The target is a methylated-DNA-[protein]-cysteine S-methyltransferase DNA binding domain-containing protein from Eubacteriales, possibly represented here by a single domain. Its binding site combines helical residues (Tyr27, Gly28, Ala40, Arg41, Val44, Arg45, Leu47 and His48) with loop residues (Asn63 to Lys65, Glu67 to Ser71, and Asn93).

Target sequence: MEKEYSQLTIDILSAIRRVPSGKVASYGAVAAAAGHPRGARMVVRVLHSLSKKEGLPWYRIVNVKGEIVLSGSGEMEQILLLKKEGVRFVSENRVEKSYFYDFK

The starting design, a 70-residue minibinder, is the initial lead: MSDWDLLIAQFASLAEEFTGEDLRLLREFLKRLGVDPKKVAKMSDKEFERYAEKQFPKFRKELKRYKARQ

Here is the predicted structure of the unmutated complex.
């Protein structure tokens, strides 16, 4: 059977899914874990196009400062979902650094 | 995420120094320029990097002016 996704996409999906409940990861860290340390833009694109279809924990992905980059209802939803998982915020939209997942 | 969220997240992926407030201002800056998020989404990585290199100095200048008025 032919794969629907490229290997890069598969690696990014796998890296996103590795972020456990109660932790967050940056776009760059996901890209690096996928084997493409310069591919943060592709991580953003995968989250945008595939999160619903693939059931991704999209809300666990934040910028390197722990800040949510979404706005409006998406921002509010991401904050709510993270708080439900026990993630603490140091300001309105910035997650405490201790919640960053270490891919190793 | 909306098309505008996608656009802003793509810029943020290239410039990690921007705060969430900076990114909100970037959104308004790009809207004033009439940027179409769907057209940017179609750019290759090289095209996007060149586009962002053109826009970042202009935005940083606007950001400096904004902060001076605070």
């Amino acid at each position: 059977m032919e794969k629907e996704y490229s290997q890069l996409t598969i690696d990014i999906l796998s890296a996103i899914r590795r972020v456990p409940s109660g932790k967050v990861a940056s776009y760059g860290a996901v890209a690096a874990a996928a084997g493409h340390p310069r591919g943060a833009r592709m991580v953003v694109r995968v989250l945008h196009s595939l999160s619903k279809k693939e059931g991704l924990p999209w809300y666990r992905i934040v910028n390197v400062k722990g800040e949510i980059v979404l706005s409006g209802s998406g921002e509010m939803e991401q904050i709510l979902l993270l708080k439900k998982e026990g993630v603490r915020f140091v300001s309105e939209n910035r997650v405490e650094k201790s919640y960053f997942y270490d891919f190793k | 995420m909306s098309d505008w969220d996608l656009l802003i997240a793509q810029f943020a992926s290239l410039a990690e120094e921007f705060t969430g407030e900076d990114l909100r201002l970037l959104r308004e800056f790009l809207k004033r320029l009439g940027v179409d998020p769907k057209k940017v989404a179609k750019m290759s990585d090289k095209e996007f990097e060149r586009y962002a290199e053109k826009q970042f100095p202009k935005f940083r200048k606007e950001l400096k002016r904004y902060k001076a008025r605070q």

Every structure and binding outcome here comes from computation rather than experiment. All swaps are in the binder, and each mutant is built on the current lead and compared with it.

The first mutant is M43H/F48L. Met43, in a loop, hydrogen-bonds through its backbone to target Arg41, and Phe48, in helix 4, packs against the same arginine. Our model estimates that the pair diminishes binding. No reliable pose emerges. Leucine may support the arginine less well than a flat aromatic ring, but the two swaps cannot be separated.

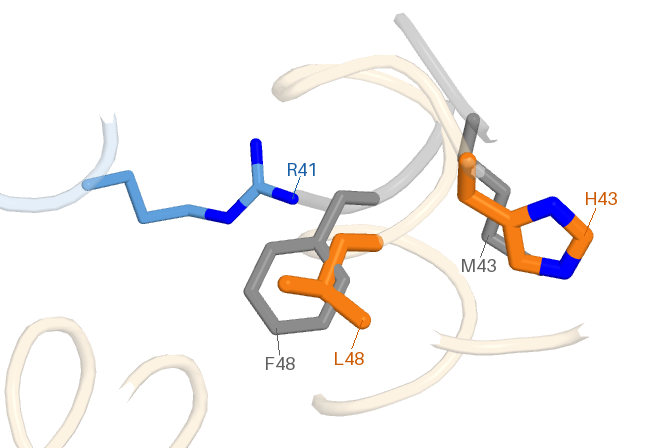
M43H/F48L beside target Arg41, with old side chains in gray, new ones in orange and target residues in blue. In every panel, a dashed line is a polar contact in that particular model; only those that persist from model to model count as bonds in the text.

L6F enlarges a helix 1 leucine that rests on target Val44, Arg45 and His48. With this swap, the binder is predicted to bind less readily. Its placement becomes uncertain, suggesting that the ring is not easily accommodated in this sequence.

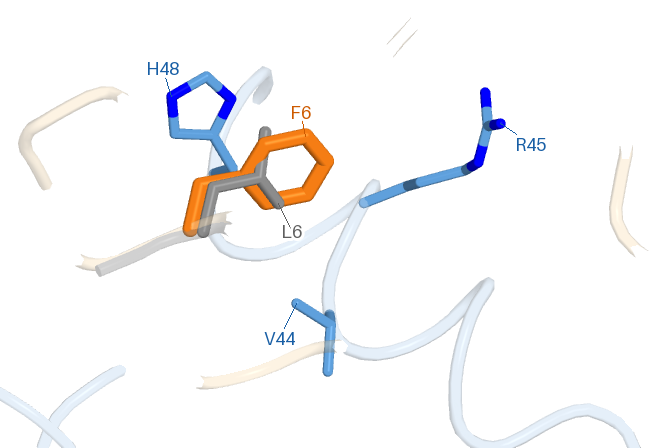
L6F with target Val44, Arg45 and His48.

In M1Y/D5H/A41Y, the original Met1 lies against target His48 and Leu70, with a backbone hydrogen bond to His48. Asp5 touches target Leu70 and hydrogen-bonds to Ser71, while the backbone of Ala41 in helix 3 bonds to target Arg45. When all three swaps are present, the binder's hold is expected to loosen greatly. The complex cannot be modelled with confidence, and any of the new rings could be responsible.

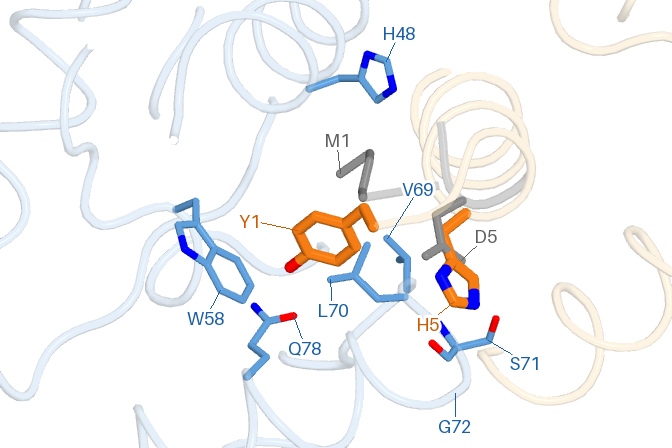
M1Y and D5H, laid onto the earlier design's pose, near target His48, Val69, Leu70 and Ser71.

A9F replaces a helix 1 alanine that sits against target Val44. For this mutant, the interface is computed to bind far worse. No dependable pose is found, probably because a space suited to a methyl group cannot take a phenyl ring.

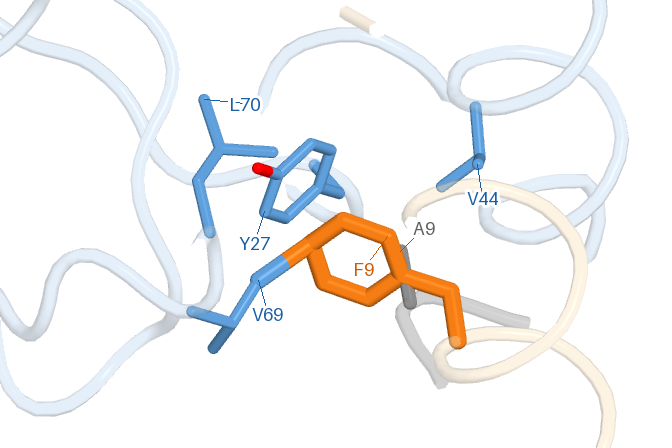
A9F with target Tyr27, Val44, Val69 and Leu70.

G20A alters a helix 2 glycine whose backbone hydrogen-bonds to target Glu67. The model estimates that binding stays about the same. Alanine keeps the bond and adds packing against Glu67, apparently too little to matter here. The starting design remains the current lead.

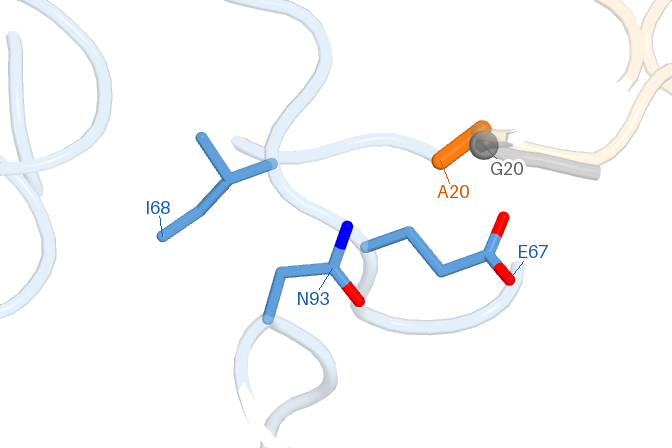
G20A with target Glu67, Ile68 and Asn93.

D3E/L6F/T19S changes Asp3 in helix 1, which grazes target His48; Leu6, which rests on target Val44, Arg45 and His48; and the loop residue Thr19, which brushes target Lys65 and Glu67. The binder is now predicted to bind more readily, and this mutant becomes the current lead. Glu3 hydrogen-bonds to His48, while Phe6 and Ser19 keep their predecessors' partners. Since L6F alone is unfavorable, the gain seems to depend on one or both of its companions, perhaps through glutamate's longer reach.

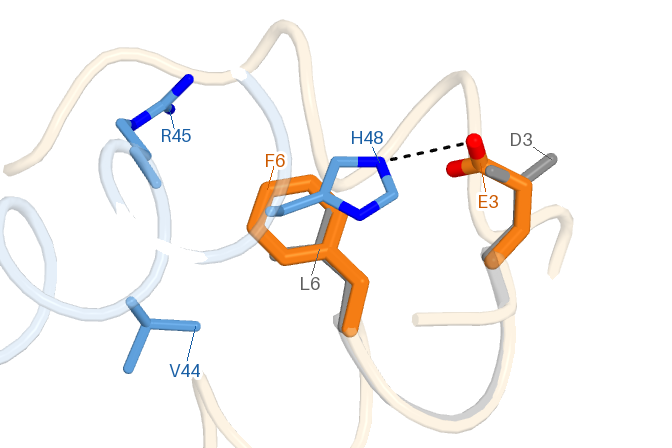
L6F and D3E with target Val44, Arg45 and His48.

D5Q replaces the aspartate that touches target Leu70 and hydrogen-bonds to both the backbone and side chain of Ser71. With glutamine present, the hold is expected to loosen sharply. There is no trustworthy pose. A short carboxylate probably meets Ser71 in a way that neither glutamine nor the earlier histidine can reproduce.

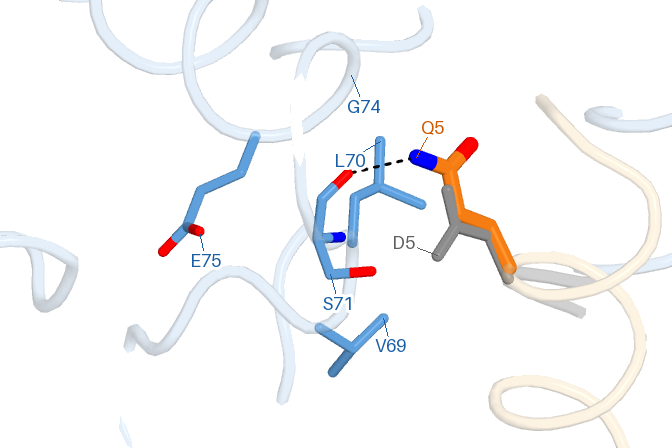
D5Q with target Val69, Leu70, Ser71, Gly74 and Glu75.

E3S shortens the glutamate that hydrogen-bonds to target His48. The resulting interface is computed to bind worse. The pose is no longer well defined, plausibly because serine cannot reach the histidine.

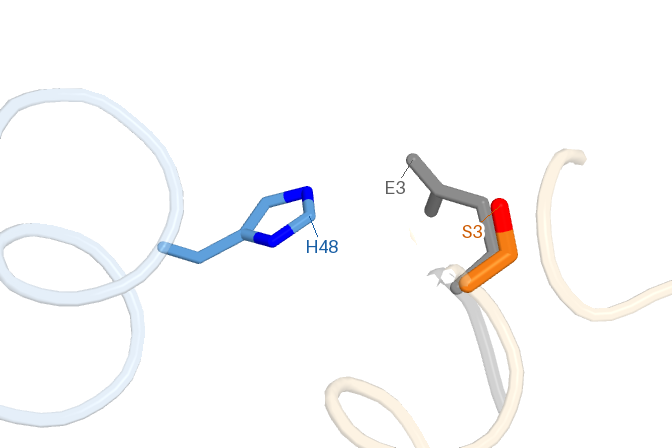
E3S with target His48.

E3D returns the same His48 partner to aspartate, keeping its charge. Our model estimates that this diminishes binding. The pose is again uncertain. Aspartate is just one methylene shorter than glutamate, so charge alone appears insufficient, and Glu3 likely contributes to the gain from D3E/L6F/T19S.

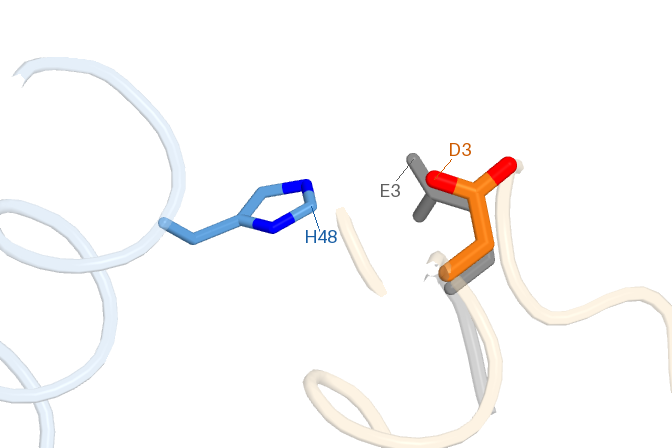
E3D with target His48.

E17W/M43Y/F48D involves the loop residue Glu17, whose backbone bonds to target Lys65; Met43, whose backbone in the current lead bonds to target Arg41 and Arg45; and Phe48, which packs against Arg41. Carrying these swaps, the binder is predicted to bind far less readily. It has no reliable placement. Aspartate could in principle pair with the arginine, but losing the ring or adding bulk in the loops may outweigh that.

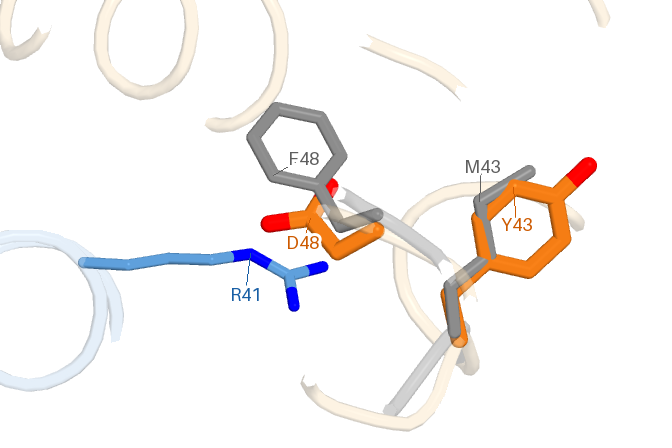
F48D and M43Y, laid onto the earlier design's pose, beside target Arg41.

G20A is now tested on the lead containing D3E/L6F/T19S, where the glycine backbone still bonds to target Glu67. With alanine present, the hold is expected to tighten, and this mutant becomes the current lead. Ala20 retains the bond and packs against Glu67, and may also steady helix 2. These are the same contacts as in the earlier test, so they do not explain the different outcome; the neighboring Ser19 may play a part.

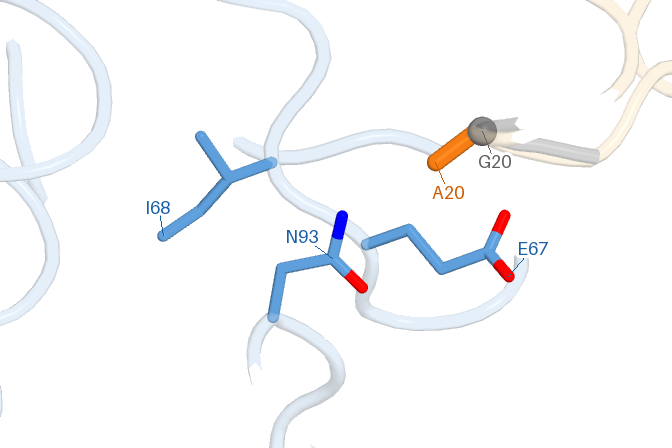
G20A with target Glu67, Ile68 and Asn93.

F18N replaces a loop phenylalanine that only skims target Asn63, Lys65 and Glu67. For this mutant, the interface is computed to bind far worse. Asn18 makes the same faint contacts, but the backbone hydrogen bond from binder Val40 to target Arg41 disappears. That distant change suggests that the ring supports the binder's own fold.

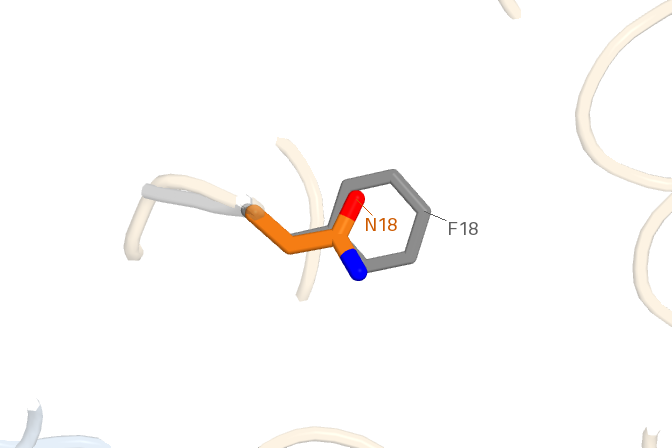
F18N, with no target residue close enough to be drawn.

S13A removes the hydroxyl from a helix 1 serine lying against target Ala40. The model estimates that it boosts binding, making this mutant the current lead. Ala13 keeps the contact. A small nonpolar side chain probably suits the facing methyl group better, and alanine also favors a helix.

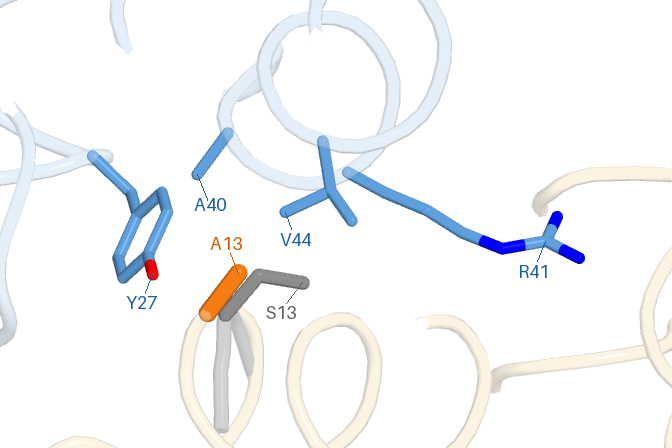
S13A with target Tyr27, Ala40, Arg41 and Val44.

S19T restores threonine at a loop position where serine now packs against target Lys65. The binder is predicted to bind less readily. Thr19 also touches Lys65, so contacts do not account for the difference; its branched side chain may suit the approach to helix 2 less well.

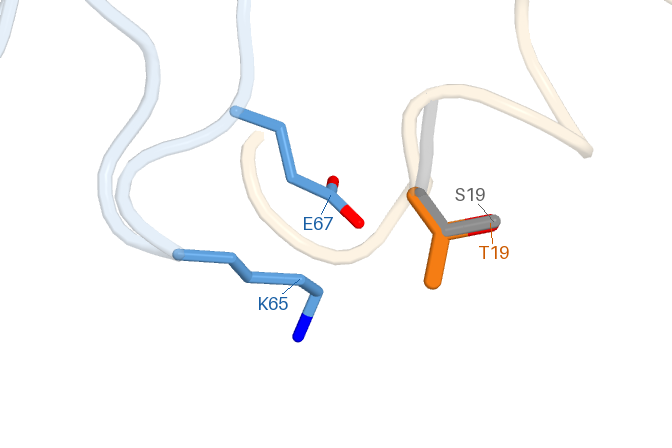
S19T with target Lys65 and Glu67.

K67R changes a helix 4 lysine that has no persistent contact with the target. With arginine present, the hold is expected to stay about the same. Binder Arg67 also stays clear of the target and preserves the charge, which fits a neutral result. The current lead is unchanged.

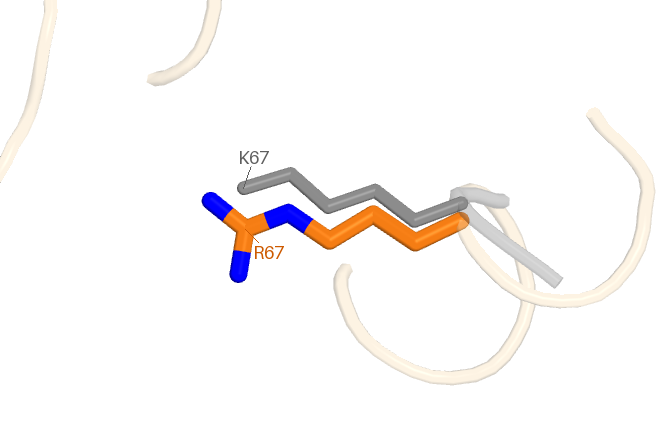
K67R, with no target residue close enough to be drawn.

E3D/L14K/S19T changes Glu3, bonded to target His48; Leu14 in helix 1, which has no lasting target contact; and Ser19, packed against target Lys65. This mutant's interface is computed to bind worse. Asp3 loses the hydrogen bond, Lys14 finds no partner and Thr19 stays on Lys65. E3D and S19T are each unfavorable alone and could explain the result, leaving the effect of L14K unknown.

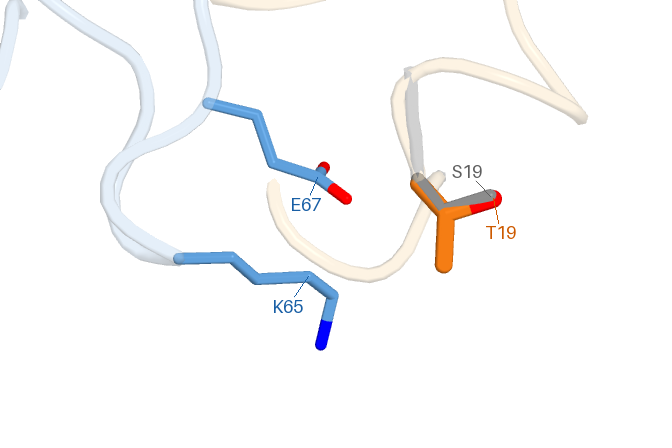
S19T, from the triple mutant, with target Lys65 and Glu67.

F29R/Q55E alters Phe29 in helix 2 and Gln55 in helix 4, neither of which steadily touches the target. Our model estimates that the pair boosts binding, and it becomes the current lead. The new side chains also stay off the target, but contacts appear elsewhere: binder Ala12 meets target Val69, Ala13 meets target Tyr27, and the Ala41 backbone bonds to target Arg41. A small shift in how the helices sit is a possible cause, though neither swap can be credited individually.

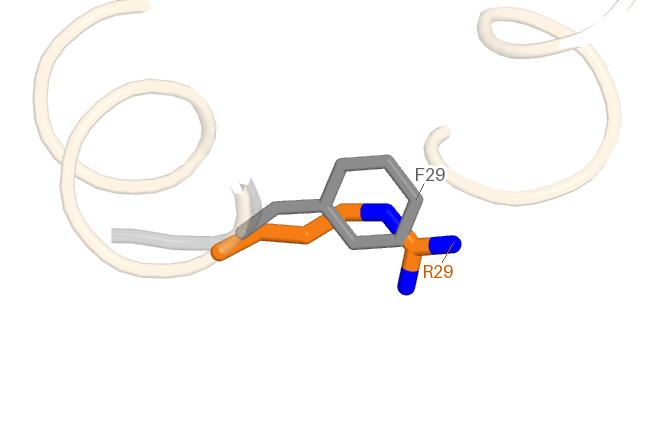
F29R, from the double mutant, with no target residue close enough to be drawn.

A13W/F18E/R27N replaces Ala13, packed against target Tyr27 and Ala40; Phe18, which brushes target Asn63 and Lys65; and binder Arg27 in helix 2, which hydrogen-bonds to target Ser71. With these swaps, the binder is predicted to bind far less readily. No convincing pose results. Crowding by tryptophan, loss of the Phe18 ring and asparagine's shorter reach could each contribute.

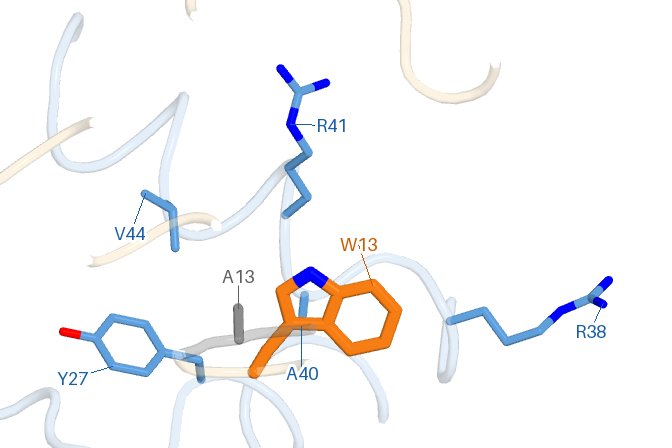
A13W, from the triple mutant, with target Tyr27, Arg38, Ala40, Arg41 and Val44.

The best design overall carries D3E/L6F/S13A/T19S/G20A/F29R/Q55E. It has a confidently modelled interface and is predicted to bind far better than the starting design.

Final sequence: MSEWDFLIAQFAALAEEFSAEDLRLLRERLKRLGVDPKKVAKMSDKEFERYAEKEFPKFRKELKRYKARQ

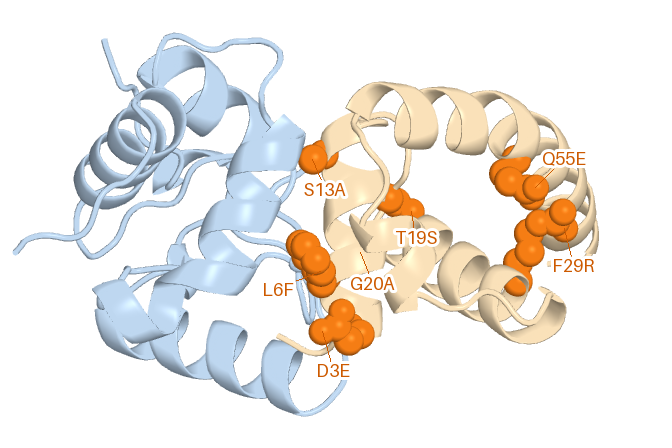
The whole final complex, with the target in pale blue, the binder in pale orange and side chains that differ from the start as orange spheres.

For this target, the predictions favor a binder whose first helix fits closely against the helical part of the site. Binder positions 9 and 13 do best with alanine, facing target Val44 and the Tyr27/Ala40 pair, respectively. Phenylalanine at position 6 covers target Val44, Arg45 and His48, but appears only in improvements that also include Glu3 and Ser19. Glutamate is preferred to aspartate or serine at position 3, although its bond to His48 is not among the final model's contacts.

Along the target's loop, the predictions favor aspartate at binder position 5 for target Ser71, serine at 19 against Lys65 and, depending on the surrounding sequence, alanine at 20 against Glu67. Binder Arg27 also bonds to Ser71, Met1 covers target His48 and Leu70, and Ala12 and Leu23 cover target Val69. Target Arg41 is surrounded by a hydrogen bond from binder Gln10, a salt bridge from Asp45, the ring of Phe48 and the backbones of Ala41 and Met43. These supporting residues are either untested or changed only in combination.

The predictions disfavor a large ring at binder position 9, and probably at 13, as well as replacing Asp5 or putting a polar residue in place of Phe18. They also favor attention to residues with little or no target contact, since Phe18 and the Arg29/Glu55 pair appear to shape the interface indirectly.